Fitting a helical minibinder to an ABM domain-containing protein

The surface to be covered was a face of β-strands, together with neighbouring loops, on a bacterial ABM domain-containing protein. The binder was a 63-residue miniprotein with two helices, and each mutant was built on the running best and compared with it. All structures, and all verdicts on whether a change helped, harmed or preserved binding, came from computation rather than measurement.

Target sequence: MITVIWDTWLKPGAEQEGLRLTRQVWSDMRSFEGYVSHQIFIDKDAPGHIIALAHWRSRADADAVREKYKDSDTVRRLTPLLARPRERWVTCEDQAT

Starting binder sequence: VRERETREERSRRKILVLVALSQVDARLIIRYRAAKRAGGSEEDLEFLREGRRWVRQVMAEVF

The two are predicted to dock like this:
Amino acid sequence: MITVIWDTWLKPGAEQEGLRLTRQVWSDMRSFEGYVSHQIFIDKDAPGHIIALAHWRSRADADAVREKYKDSDTVRRLTPLLARPRERWVTCEDQAT
Amino acid sequence: VRERETREERSRRKILVLVALSQVDARLIIRYRAAKRAGGSEEDLEFLREGRRWVRQVMAEVF
């Protein structure tokens, strides 16, 4: 199982629409091969700061989805609302028990 | 300054805890789906649903 972390920073005034589009992205992810689950967290102290955690069966599945989805209409609409480029980390569980 | 550094450190620790809890939730999802496909009893399915509710409640308290 692979955990993907997305760190999103939205422009001032774009928080509501940016969150709506972010929710749409992760709703769309449910239909892709290897999807397990996702959660979205909103920073209580900075409402334009959103953390998304997504779990995939393999890195190959997560990378394939990124390539297929990067040119979607939803991503095109989200991009101008970003204060900075989104950061993505692909992680696996540490083997400490 | 100091408060800004402390806030970033707290945020990073909270994210790490949320990642760990979210991985537990994802494993419960996998087990639930497998049990449902195998015709698992309602008791087994409810046990897994209850575990997920508890993990998600804890996550909501972290961030």

The first mutant combined Leu18→Tyr in the binder's first helix with Phe63→Gly at its C-terminus. The starting design could not be placed reliably on the target, so none of its residues had known partners. The predicted interface was less stable after these changes, and they were dropped. The mutant's placement was also uncertain, leaving no contacts to explain the decline.

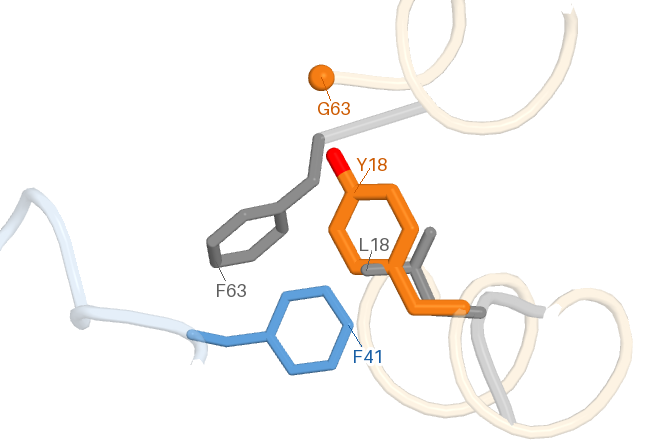
Leu18→Tyr and Phe63→Gly with target Phe41, the old binder laid onto the new pose, with old side chains gray, new ones orange and target residues blue. Here and below, any dashes link polar atoms that lie close in one sampled model; some don't hold up in repeat predictions, and the text doesn't count them.

Grafting Arg7→Asp and Ile29→Val onto the first helix left the modelled grip about the same. One change reversed a charge and the other removed a methyl group, but the binder still had no settled position, and neither was kept.

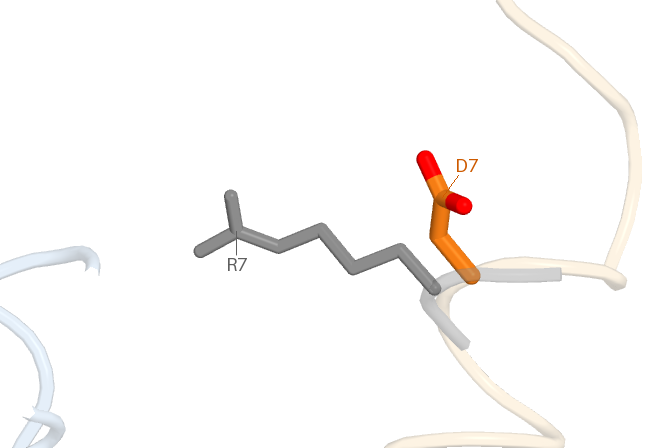
Arg7→Asp, with the old binder laid onto the new pose and no target residue near enough to draw.

Arg7→His was next paired with Phe63→Leu, exchanging the terminal aromatic ring for an aliphatic side chain. Computed engagement was comparable to that of the starting design, which remained the running best. The binding mode stayed unresolved.

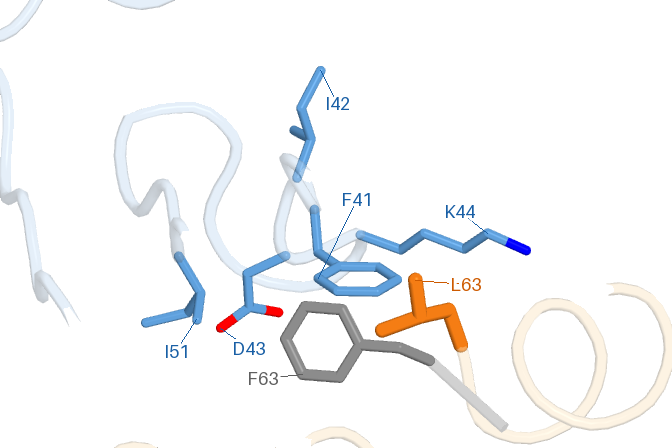
Phe63→Leu with target Phe41, Ile42, Asp43, Lys44 and Ile51.

Following Ile30→Thr in the first helix and Met59→Asp in the second, the complex showed impaired predicted binding, and the pair was discarded. Both changes made a hydrophobic position polar and may have reduced the surface available for burial, although no dependable model existed to support that reading.

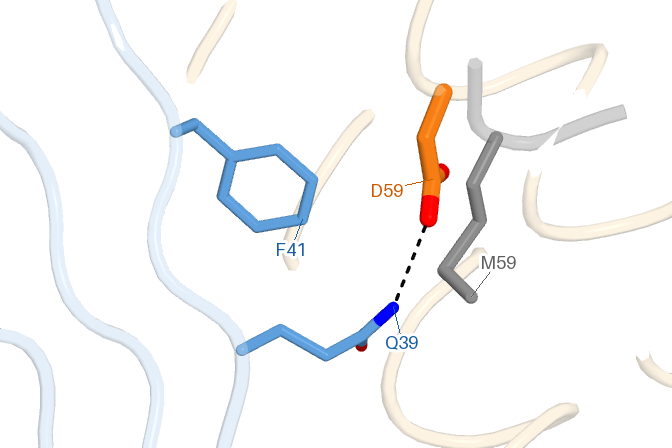
Met59→Asp with target Gln39 and Phe41.

Val17→Ile added one methyl group to the first helix. It left the expected affinity roughly unchanged and the placement still in doubt, and it was not carried forward.

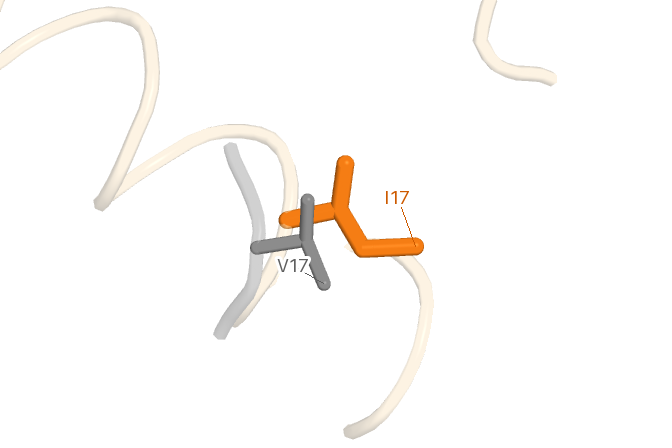
Val17→Ile, with no target residue near enough to draw.

Ser11→Ile and Ala26→Leu enlarged two small residues about four turns apart on the first helix, neither with known partners. The predicted interface became far more stable, and this mutant became the running best. The binder now had a defined position, with Ile11 against target Trp9 and His49, and Leu26 against target Met1 and His55. The two hydrophobic side chains probably anchored the helix at widely separated points, though their individual shares could not be told apart.

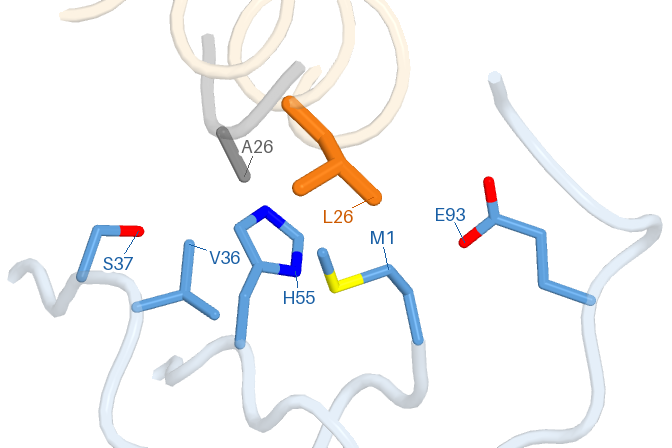
Ala26→Leu with target Met1, Val36, Ser37, His55 and Glu93.

The next mutant carried Ile11→Leu and Phe63→Glu. Ile11 had touched target Trp9 and His49, while Phe63 had rested on target Asp43 and Ile51 and hydrogen-bonded through its backbone to target Lys44. The changes greatly loosened the modelled grip and were rejected. The binder could no longer be placed with confidence. Glutamate would plausibly be repelled by the target's Asp43 and poorly suited to its nonpolar Ile51, but the altered branching at position 11 could also have contributed.

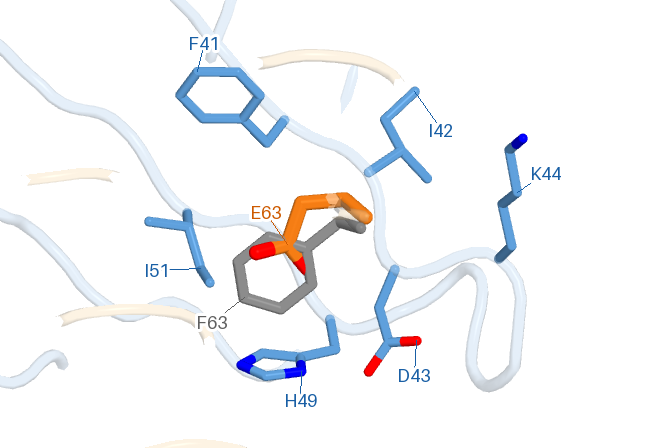
Phe63→Glu with target Phe41, Ile42, Asp43, Lys44, His49 and Ile51.

Ile11→Val shortened the same side chain, and was combined with Arg56→His in the second helix, where arginine had hydrogen-bonded to target Gln39 and to the backbone of target His38. Computed engagement fell, so the running best stood. Val11 reached target His49 but not Trp9, and His56 lay against target Gln39 without either hydrogen bond. Binder Ile29 also lost target Val36. These losses apparently outweighed the new packing made by binder Met59 and Phe63.

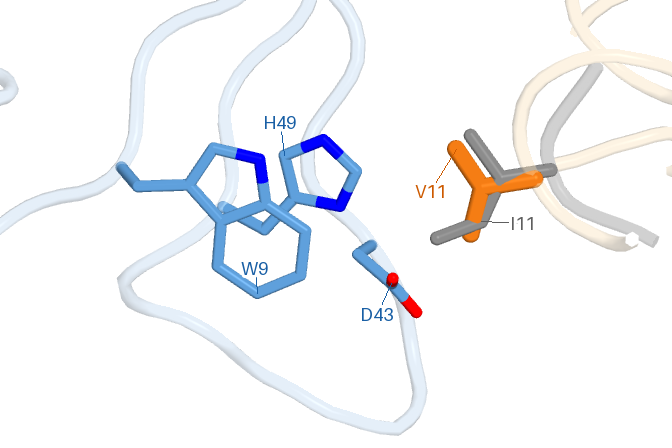
Ile11→Val with target Trp9, Asp43 and His49.

Leu18→Trp and Arg33→Asn altered two first-helix residues, a leucine that lay against target Phe41 and an arginine that hydrogen-bonded to the backbone of target Val36. The complex showed severely impaired predicted binding, and the mutant was set aside. No reliable placement remained. Tryptophan may have been too bulky for the space, or asparagine too short to reach the backbone, or both.

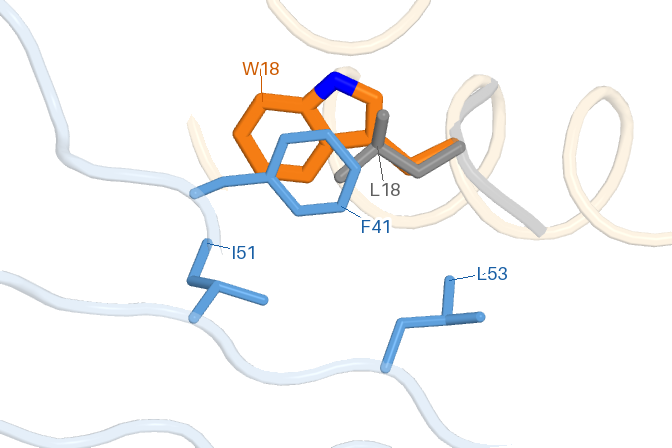
Leu18→Trp with target Phe41, Ile51 and Leu53.

Ile11→Ser and Leu26→Phe revisited the residues that met target Trp9 and His49 at one end of the site and Met1 and His55 at the other. The pair compromised expected affinity and was not kept. Ser11 only grazed target Asp43 and His49, whereas Phe26 retained both partners and added target Val36, and binder Phe63 gained target Phe41 and Ile42. Lost packing at position 11 was thus the likelier cause, in keeping with the valine mutant, although neither mutant isolated it.

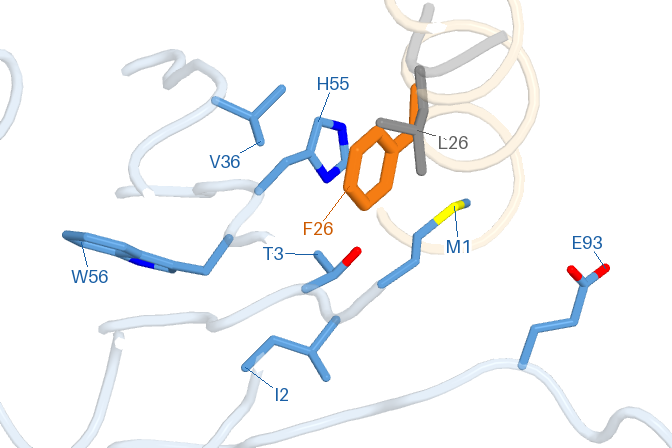
Leu26→Phe with target Met1, Thr3, Val36, His55 and Trp56.

Ile15→Lys placed a charge midway along the first helix, where isoleucine had contacted target Ile5, Ile51 and Trp89. The predicted interface was more stable, and the change joined the running best. Lys15 gave up Ile51 but kept the other two partners and formed salt bridges with target Asp7 and Glu87, while binder Arg12 and Leu16 settled against target Trp89. Lysine probably suited this spot because its hydrocarbon stem could cover the nonpolar residues while its amino group reached the acids beside them.

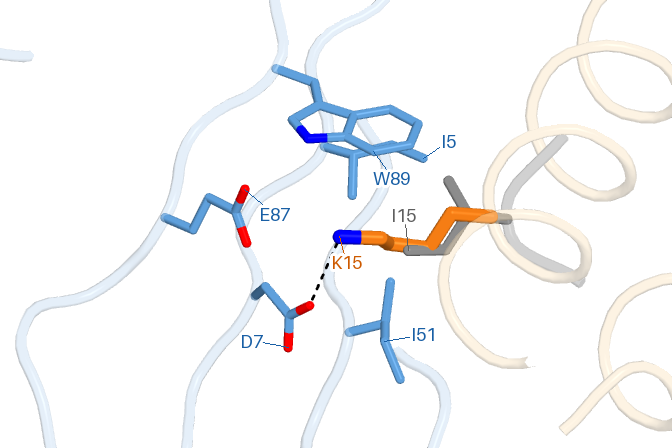
Ile15→Lys with target Ile5, Asp7, Ile51, Glu87 and Trp89.

Leu16→Ala and Glu61→Lys came next. Leu16 had leaned on target Trp89, and Glu61, in the second helix, had only brushed target Lys44. Grafting these changes onto the running best sharply weakened its modelled grip, and both were dropped. The binder lost its defined position, perhaps because alanine covered too little of the tryptophan ring, or because the new lysine put like charges close together.

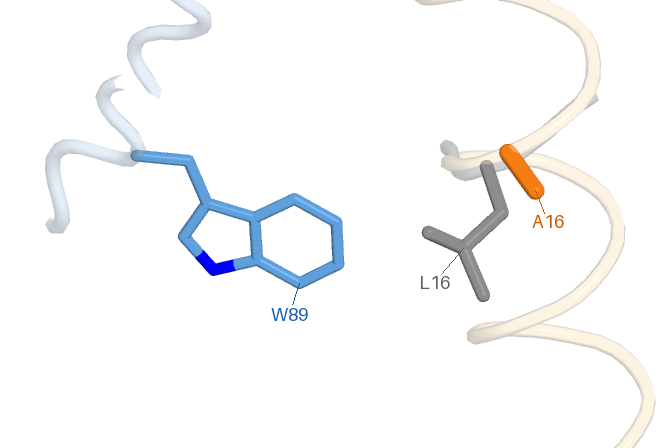
Leu16→Ala with target Trp89, the mutant laid onto the earlier design's pose.

Glu42→Pro changed a second-helix residue that had no lasting contact with the target. Computed engagement was comparable to that of the running best, which was retained. Proline made no steady contact either, and binder Arg7 lost its packing against target Trp9 at little apparent cost. Proline often disrupts helices, but may have been tolerated here because it lay near the start of one.

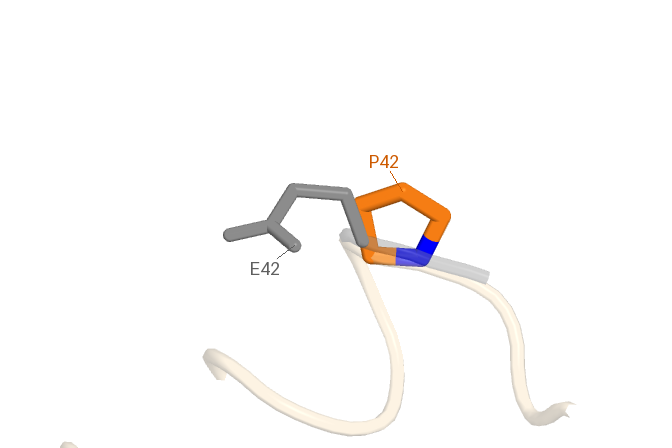
Glu42→Pro, with no target residue near enough to draw.

Arg27→Asp and Ile30→Leu replaced two first-helix residues, neither of which touched the target consistently. Following these changes, the complex showed improved predicted binding, and both were carried forward. Leu30 now reached target Met1, while Asp27 still had no steady partner. Binder Lys15 added packing against target Asp7, and binder Arg7 lost target Trp9. Leucine's shape may have fitted the methionine better, but an indirect effect of the charge reversal could not be excluded.

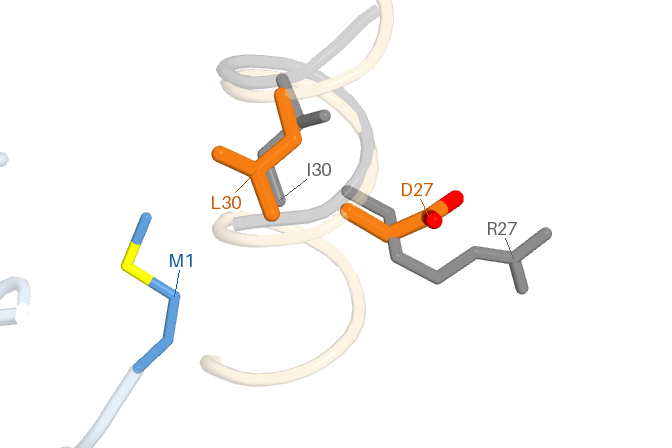
Arg27→Asp and Ile30→Leu with target Met1.

Leu26→Gln put a polar amide where leucine had rested on target Met1 and His55. This single change severely compromised expected affinity and was rejected. Gln26 kept both partners and even hydrogen-bonded to His55, but the backbone of binder Ser22 lost its own bond to that histidine. Trading one hydrogen bond for another probably did little to repay the cost of stripping water from the amide.

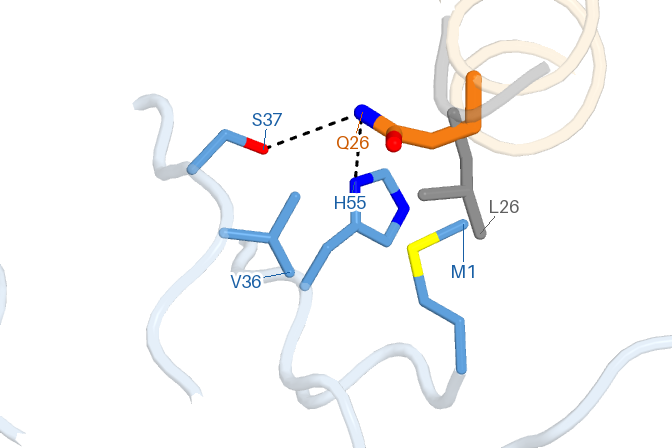
Leu26→Gln with target Met1, Val36, Ser37 and His55.

Ser22→Gly and Asp25→Tyr altered the same stretch of helix. Ser22 had touched target Leu53 as well as bonding to target His55, and Asp25 had only skimmed target Ser37 and His55. The predicted interface was far less stable, and the pair was discarded. Gly22 kept the backbone bond but lost Leu53. Binder Tyr25 and Met59 now met target Gln39, while binder Arg56 lost its packing and backbone bond there, and binder Ile29 lost target Val36. Tyrosine may have crowded out the arginine, and glycine may have loosened the helix.

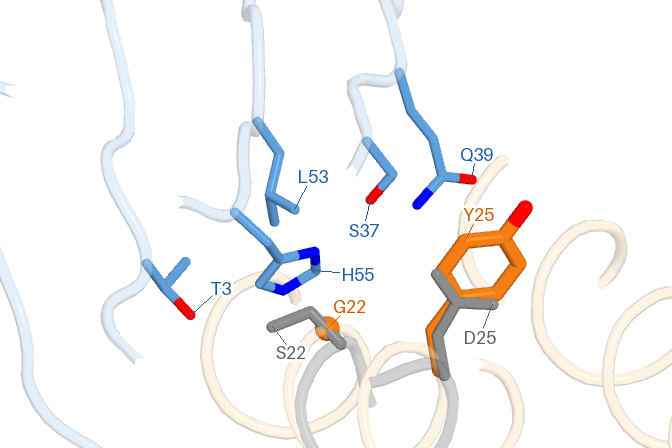
Ser22→Gly and Asp25→Tyr with target Thr3, Ser37, Gln39, Leu53 and His55.

The best design overall therefore carried Ser11→Ile, Ile15→Lys, Ala26→Leu, Arg27→Asp and Ile30→Leu. Its predicted binding was far better than that of the starting design, and its interface was modelled with confidence.

Final binder sequence: VRERETREERIRRKKLVLVALSQVDLDLILRYRAAKRAGGSEEDLEFLREGRRWVRQVMAEVF

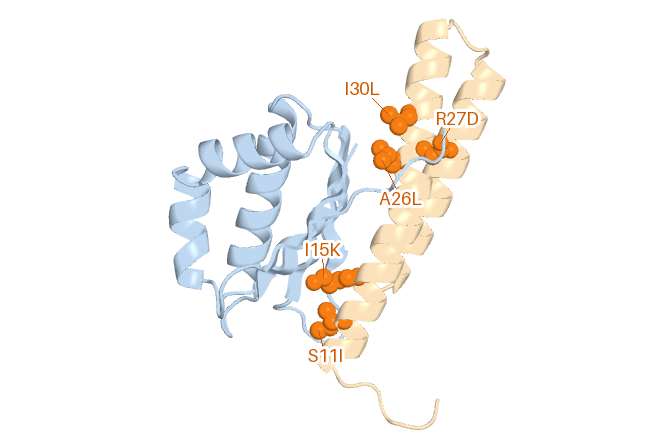
The final complex, with the target pale blue, the binder pale orange and side chains that differ from the start as orange spheres.

The predictions favored a long helix anchored by hydrophobic side chains at both ends of the site, with Ile11 on target His49, Leu26 on target Met1 and His55, and Leu30 also on Met1. Between them they favored lysine at position 15, where target Ile5 and Trp89 adjoined the acidic Asp7 and Glu87. Binder Leu16, Leu18 and Ser22 lay against target Trp89, Phe41 and Leu53, respectively. The long side chains of binder Arg33 and Arg56 reached the target's backbone, and binder Met59 and Phe63 added nonpolar packing.

The clearest thing to avoid was polar glutamine at position 26. On the weaker evidence of paired changes, the predictions also disfavored smaller residues at 11, 16 and 22, bulky aromatics at 18 and 25, loss of the arginines at 33 and 56, lysine at 61, and acidic residues at 59 and 63.